A binder for this site has to solve two chemical problems at once. The target, a DUF4351 domain-containing protein from Nostocales, offers a surface of helices lined with leucines, which calls for greasy side chains that bury well. Around that greasy patch lie charged residues, mostly acidic, along with loops whose backbone can form hydrogen bonds, and these call for polar partners of the right charge. The binder is a 67-residue minibinder made of three helices. Every structure and every binding outcome described here came from a prediction model; none was measured in a laboratory.

Target sequence: MTSAVLLRSGMTGNCHVPFWRAVEGATPLLTLIELESLPVDEPLRTRALELLYSLKTTLEVSQNIDEEDRELIMRLSPLYIQRLAEAEEQGKIEGEKEVVKSLLKTRFGSLDEELSKIIEPILSLPPEEFTPLLLQLSREELLERFQVF

Starting binder sequence: SKSSKLTEEQVRMFEELIEEAAQSDDPKTARIIFVFLFTIIKRLQNLDSPHKDKLLKKITEQLKKLQ

Predicted complex (target, then binder):
């Protein structure tokens, strides 16, 4: 990178002092660690991780990436990739759970103990499968179909 | 039409994140985001040159403001 060339003309004689200190010694791994240290509910953290995942996915399927890009992809932390997958899945599961609760309350008036027990079994299905059941089956049919015991 | 370049969606994601971070109330958070973006762009050898230079210029301006 020729950043020293770009910035040297505007500096007071030391091109490392004002701008470079923010990026000095930064590597993708170190920046990922620092990014992950932000609160999980910070929107900027989420947006940055989504961008990184998009870049990783694009580079993995490209036929034109060079060896340095492949090394960057390979050096991404497996834990970081796992955390992205876990956060995405957890948010999806929580959203689906709220939808199932809402549908049960709407159809049957309240979410009693018997209906509450079948929520997790219902969530084992994808939304395209559980939604028709929640709209069409009676209370008794839902309890019979999803009751574990 | 393969992907040795950033897609339009990816460029939009960069630009939106830069703008959102520039509006953050927390300079520490903003700095973390801008250093992340700078580092990632510098490592991606496949970026289209006009997009790379433009994005790096925006990020550099923001990092100078956060000194």
């Amino acid at each position: 990178m020729t950043s020293a060339v770009l910035l040297r003309s505007g500096m007071t004689g030391n091109c490392h002092v004002p701008f470079w200190r923010a990026v000095e010694g930064a590597t993708p791994l170190l920046t990922l660690i620092e990014l992950e240290s932000l609160p999980v509910d910070e929107p900027l953290r989420t947006r940055a991780l989504e961008l990184l995942y998009s870049l990783k996915t694009t580079l993995e399927v490209s036929q034109n990436i060079d060896e340095e890009d492949r090394e960057l992809i390979m050096r991404l932390s497996p834990l970081y990739i796992q955390r992205l997958a876990e956060a995405e899945e957890q948010g999806k599961i929580e959203g689906e759970k709220e939808v199932v609760k809402s549908l049960l309350k709407t159809r049957f008036g309240s979410l009693d103990e018997e209906l509450s027990k079948i929520i997790e079994p219902i969530l084992s299905l994808p939304p395209e499968e559980f939604t028709p059941l929640l709209l069409q089956l009676s209370r008794e049919e839902l309890l019979e179909r999803f009751q574990v015991f | 039409s393969k992907s040795s370049k950033l897609t339009e969606e990816q460029v939009r994601m960069f630009e939106e994140l830069i703008e959102e971070a520039a509006q953050s109330d927390d300079p520490k958070t903003a700095r973390i985001i801008f250093v992340f973006l700078f580092t990632i762009i510098k490592r991606l050898q496949n970026l289209d040159s006009p997009h790379k230079d433009k994005l790096l210029k925006k990020i550099t301006e923001q990092l100078k403001k956060l000194q």

In the starting model, binder helices 1 and 2 did most of the work. F14 and L17 on helix 1 and I32, I33 and F36 on helix 2 covered target leucines and their neighbors, including L35, L44, L51, L52 and L55. Binder E16 and E20 formed salt bridges with target R47. The loop after helix 2, with L44, Q45 and N46, reached toward target D69, and helix 3 touched F19. This was the first baseline.

Let's talk about Q45K. It was predicted not to change binding to the target. Q45 sat in the loop after helix 2, where its backbone hydrogen-bonded to target D69. K45 held no steady contact in the model, but nearby binder R43 picked up salt bridges with D66 and D69. Binder S3 and Q10 each lost a hydrogen bond, to S62 and T58. The gains and losses may simply have offset each other. The baseline stayed as it was.

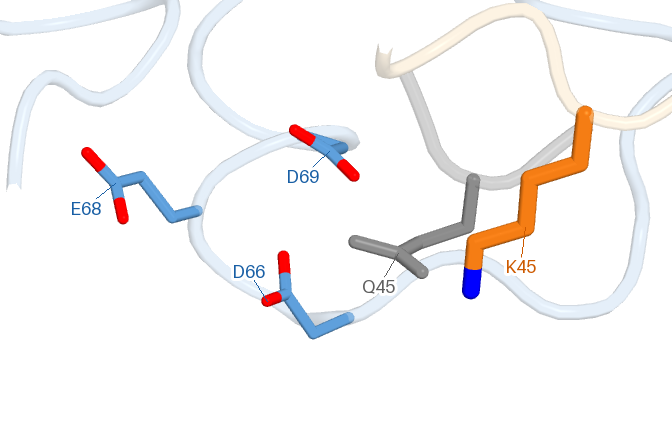
Q45K in close-up, with the old glutamine in gray, the new lysine in orange, and target residues D66, E68 and D69 in blue. Only one of the repeated predictions is pictured each time, with dashes for its possible hydrogen bonds; the description keeps to bonds found in a majority of the models.

The next design paired Q10P with Q45K, and the predicted effect of the two together on binding was positive. Q10, near the start of helix 1, had hydrogen-bonded to S54 and T58; P10 gave that up for light contact with L55 and T58. K45 now lay against D66, E68 and D69, formed a salt bridge with E68, and kept the backbone hydrogen bond to D69. A positive side chain plausibly suits this acidic corner. Q45K alone had been neutral, so the gain appeared only with P10 present, though Q10P was never tried by itself. Both mutations were carried forward into the new baseline.

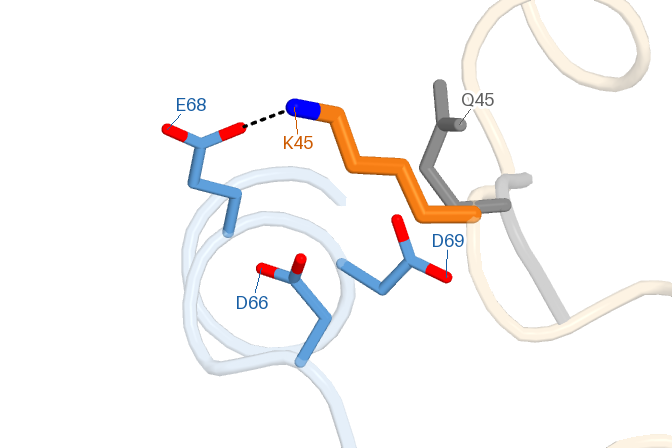
Q45K in the design that also carried Q10P, shown beside target residues D66, E68 and D69.

Quick pass on T39Y with L63V: the pair was predicted to hurt binding. T39, on helix 2, had touched T27, P28 and T31; the larger Y39 kept those contacts and added A26. On helix 3, L63 had rested on F19, while the smaller V63 met W20 instead. Elsewhere, L6, L17 and I32 each lost a leucine contact. Perhaps the bulk of tyrosine disturbed the fit, but the two mutations came together and neither can be blamed alone. The baseline was kept.

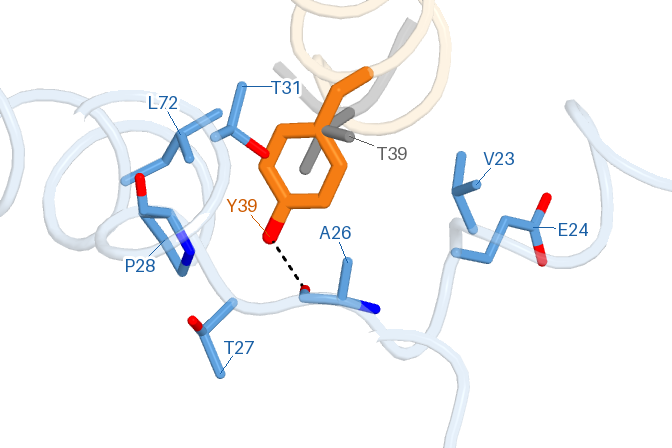
T39Y in close-up, with target residues V23, E24, A26, T27, P28, T31 and L72.

According to the prediction, the S3I variant bound the target no differently from the baseline. S3 lay in the loose stretch before helix 1 and made only slight contact with Q63. I3 made no steady contact at all. With so little at stake in the model, a change from polar to greasy probably had little to act on. The baseline was unchanged.

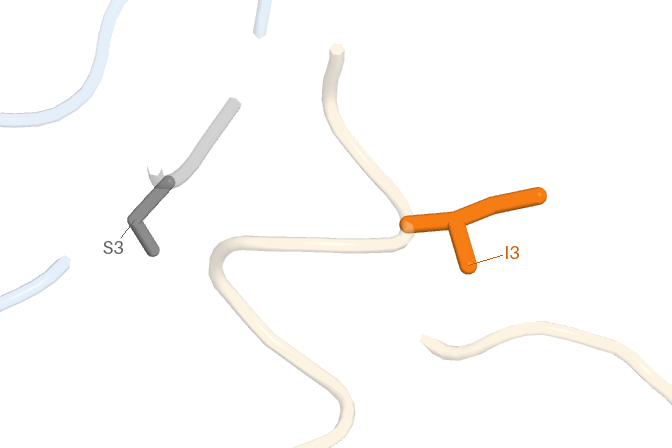
S3I, with the old binder laid onto the new pose; no target residue is close enough to be drawn.

Carrying S3N and R43Y, the complex was predicted to be about as stable as the baseline. N3, like S3 before it, contributed no steady contact. On helix 2, the side chain of R43 had hydrogen-bonded to the backbone of A26 and lain along P28. Y43 lost the hydrogen bond but stayed on P28, and neighboring T39 gained contact with A26. An aromatic ring can sit well against proline, which may have helped make up the loss. Neither mutation was carried forward.

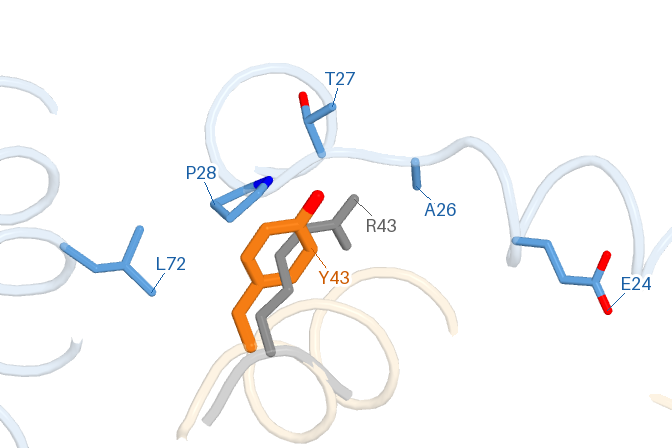
R43Y in close-up, with target residues E24, A26, T27, P28 and L72.

F14E appeared strongly detrimental to binding in the prediction. F14 sat on helix 1 with its ring against L51 and L55, in the greasy part of the site. E14 kept contact with L51 only, and the whole binder shifted in its pose. A likely reason is that a negative charge is costly to bury among leucines. The new salt bridge between R43 and E68 did not make up for it. The baseline kept its phenylalanine.

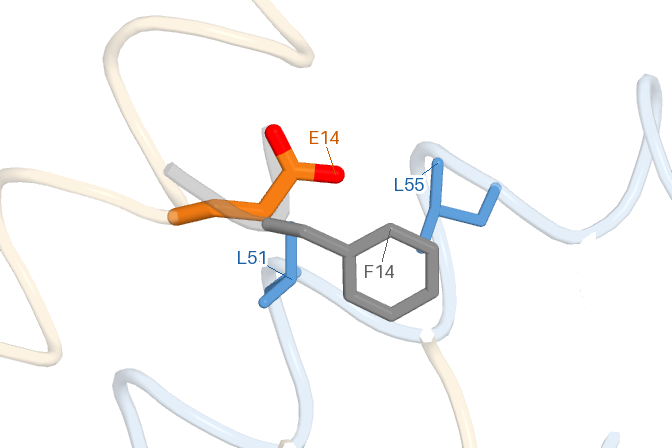
F14E in close-up, with target residues L51 and L55.

Let's talk about R31K. It was predicted to leave binding to the target unchanged. R31, on helix 2, had no steady contact with the target, and neither did K31. The swap also kept the positive charge, so a neutral result is unsurprising, even though L6 and L17 each lost a leucine contact in the model. The baseline stayed in place.

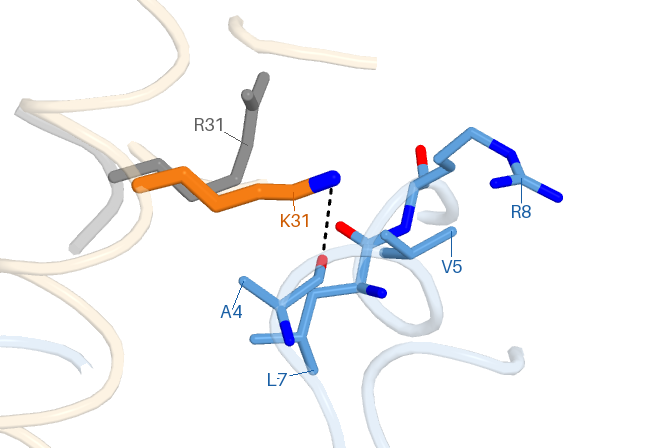
R31K in close-up, with target residues A4, V5, L7 and R8.

The predicted effect of R43I on binding was negative. I43 still touched P28 and added L72, but it could not make the hydrogen bond that R43 had formed with the backbone of A26. That loss may have mattered, yet it cannot be the whole story: Y43 lost the same bond, in a design that also carried S3N, and held level. Isoleucine offers neither a polar group nor a ring, which may be the difference. R43 remained in the baseline.

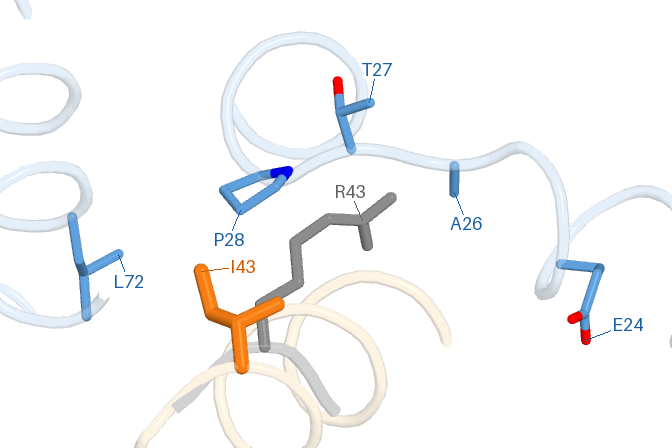
R43I in close-up, with target residues E24, A26, T27, P28 and L72.

Quick pass on A21P: it was predicted to hurt binding badly. A21 lay late in helix 1 against L44, and P21 touched the same leucine, so the direct contact does not explain the drop. Proline lacks the backbone hydrogen that helices use to hold themselves together, and here it may have strained the helix. Nearby, M13 lost S54 and T29 lost L44. The baseline kept its alanine.

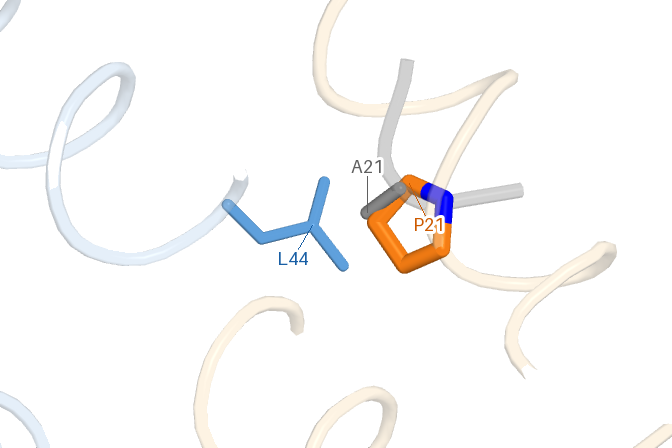
A21P in close-up, with target residue L44.

According to the prediction, the T39S variant bound the target better than the baseline. T39 had touched T27, P28 and T31. S39, one methyl group smaller, stayed on T27 and P28 and formed a hydrogen bond to T31. Binder L63 also gained contact with W20 and V23, and R31 reached L7. The smaller side chain may have let the helix settle more comfortably while keeping its hydroxyl in use. T39S joined Q10P and Q45K in the new baseline.

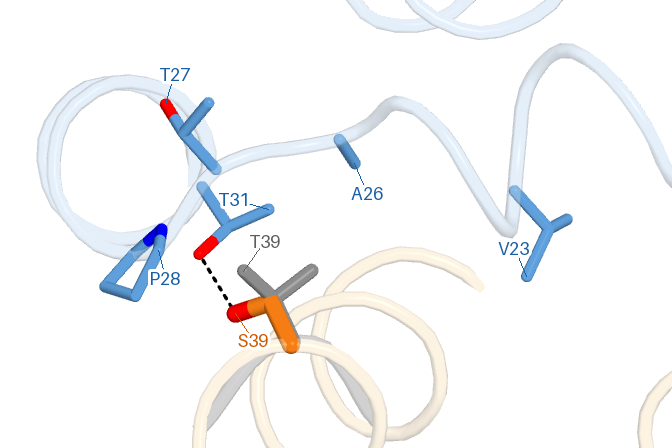
T39S in close-up, with target residues V23, A26, T27, P28 and T31.

Carrying S3A, the complex was predicted to be about as stable as the baseline. S3 had made only faint contact with Q63 and N64, and A3 made none that lasted. Trimming a side chain that did so little would be expected to cost little. The baseline kept S3.

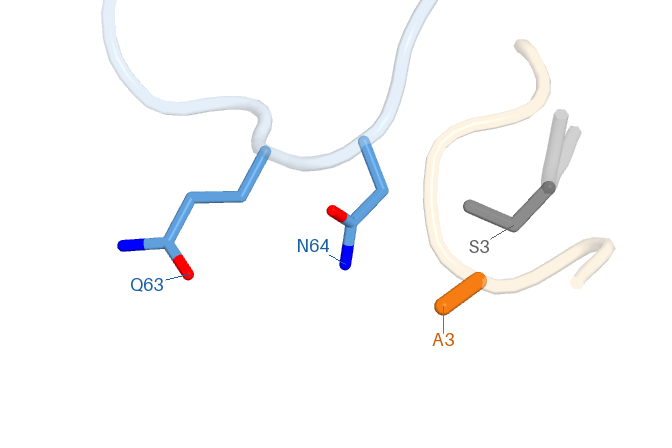
S3A in close-up, with target residues Q63 and N64.

N46D appeared severely detrimental to binding in the prediction. N46 sat in the loop after helix 2 and was heavily engaged: its side chain hydrogen-bonded to D69 and to the backbone of D66, its own backbone bonded to D69, and it touched I65. D46 lost all of these and turned to S62 and N64 instead. Asparagine is neutral and aspartate is negative, so repulsion from D66 and D69 is a reasonable explanation. N46 stayed.

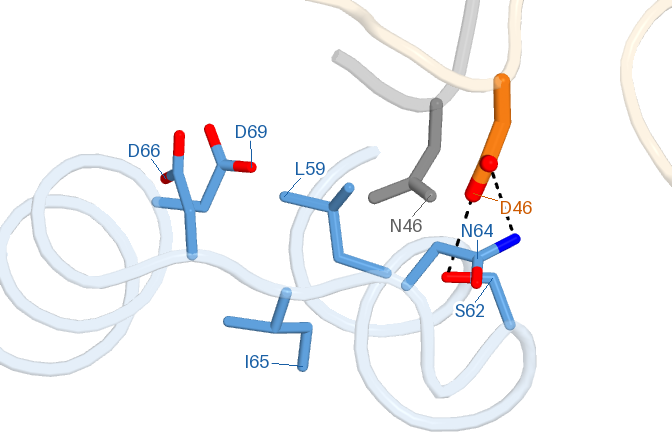
N46D in close-up, with target residues L59, S62, N64, I65, D66 and D69.

Let's talk about M13N. It was predicted not to change binding to the target. M13, on helix 1, had lain against L51 and S54. N13 dropped the leucine but hydrogen-bonded to S54, so a polar contact may have stood in for a greasy one. Small losses at K5, L17 and E20 came with a new contact between L6 and L55. The baseline kept M13.

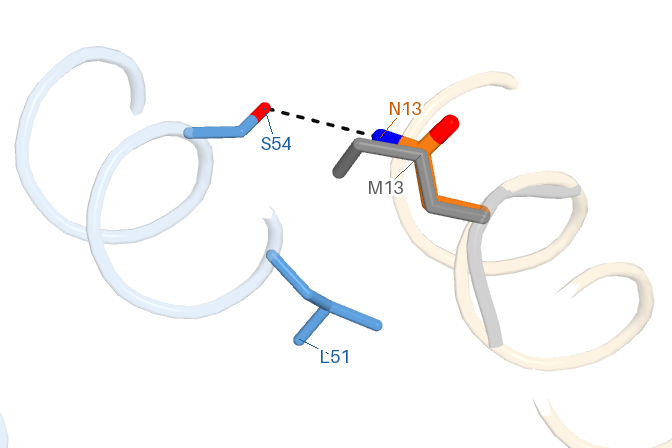
M13N in close-up, with target residues L51 and S54.

The predicted effect of F14A with F36Y on binding was strongly negative. A14 kept only a trace of contact with L51 and lost L55. On helix 2, F36 had filled a pocket of T31, L32, L35, A48 and L52; Y36 kept most of it, lost L32, and hydrogen-bonded to the backbone of A48. The pose shifted as well. The lost bulk at position 14 is a plausible cause, but F36Y was never tested alone, so its share is unknown. The baseline kept both phenylalanines.

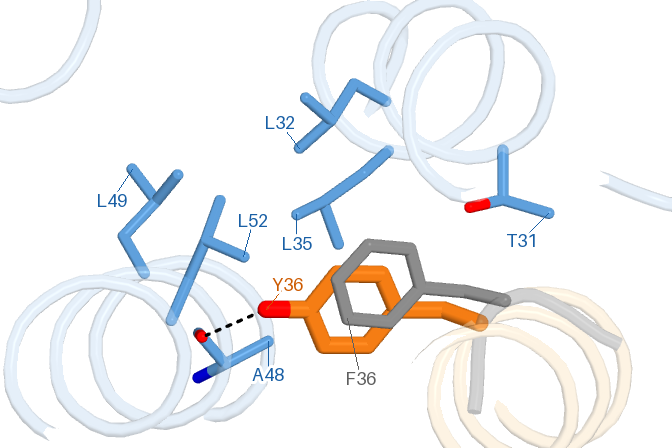
F36Y in the design that also carried F14A, with target residues T31, L32, L35, A48, L49 and L52.

Quick pass on I33F: it was predicted to be binding-neutral. I33, on helix 2, touched only L44, while F33 spread over L35, L44, R47 and A48. Those extra contacts came with losses: L17 let go of A48, T29 of L38 and R31 of L7. The larger ring may have gained locally what its neighbors gave up. The baseline kept isoleucine.

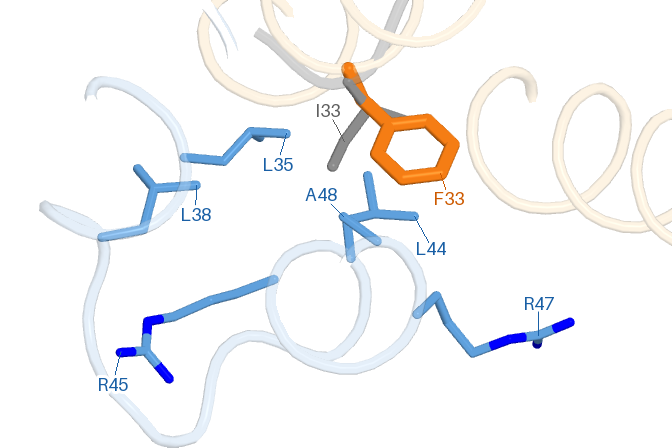
I33F in close-up, with target residues L35, L38, L44, R45, R47 and A48.

According to the prediction, the variant with A21T and K42R bound the target no differently from the baseline. T21 kept only slight contact with L44, and E20 lost its own contact there. On helix 2, R42 made the same hydrogen bond to the backbone of E24 that K42 had made, as might be expected when one positive side chain replaces another. Neither mutation was carried forward.

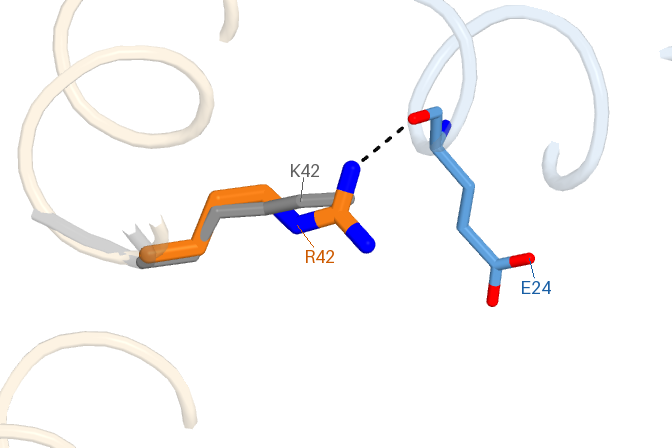
K42R in close-up, with target residue E24.

Carrying S3D and I33R, the complex was predicted to be far less stable than the baseline. The model could not settle on a reliable placement for this binder, so there are no new contacts to read. I33 had rested on L44 in a greasy stretch, and a positive charge there is a plausible problem. S3D came along with it, however, so the cause is not isolated. The baseline stood.

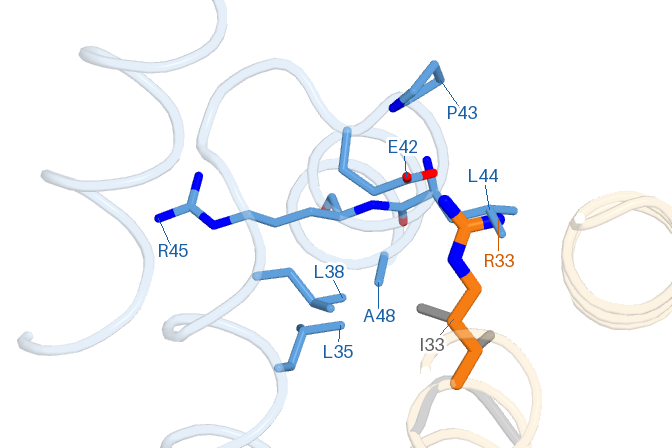
I33R laid onto the earlier design's pose, with target residues L35, L38, E42, P43, L44, R45 and A48.

The best design overall was therefore the baseline carrying Q10P, Q45K and T39S, predicted to bind far better than the starting binder.

Final binder sequence: SKSSKLTEEPVRMFEELIEEAAQSDDPKTARIIFVFLFSIIKRLKNLDSPHKDKLLKKITEQLKKLQ

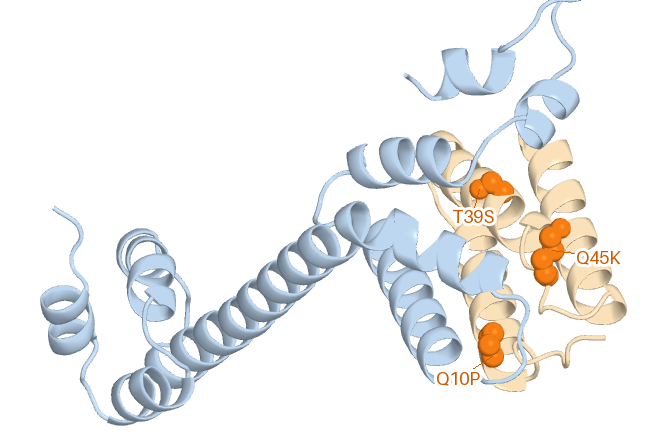
The whole final complex, with the target in pale blue, the binder in pale orange, and the side chains that differ from the start as orange spheres.

What do the predictions favor against this target? At the greasy center, they favor phenylalanine at binder position 14, against L51 and L55; both designs that replaced it fell far behind, though one also changed F36. F36 fills the neighboring pocket and is best kept until it is tested alone. Position 33 accepted either isoleucine or phenylalanine near L44, while arginine there, alongside S3D, did badly.

At the edge near T27, P28 and T31, a small hydroxyl side chain is favored at position 39. Serine did better than threonine, and tyrosine did worse in company with L63V. At position 43, arginine can reach the backbone of A26; tyrosine held level alongside S3N, but isoleucine did not.

At the acidic corner of D66, E68 and D69, the predictions favor asparagine at 46 and advise against aspartate. Lysine at 45 suits the charge there, though its benefit showed only together with P10. Proline was acceptable near the start of helix 1 but harmful at position 21. Positions 3, 13 and 31 tolerated the single changes tried, so they look like places for freer choice. In short, the predictions favor greasy bulk over the leucines, a small side chain beside P28, and neutral or positive groups facing the acids, and they warn against buried charge and against proline late in helix 1.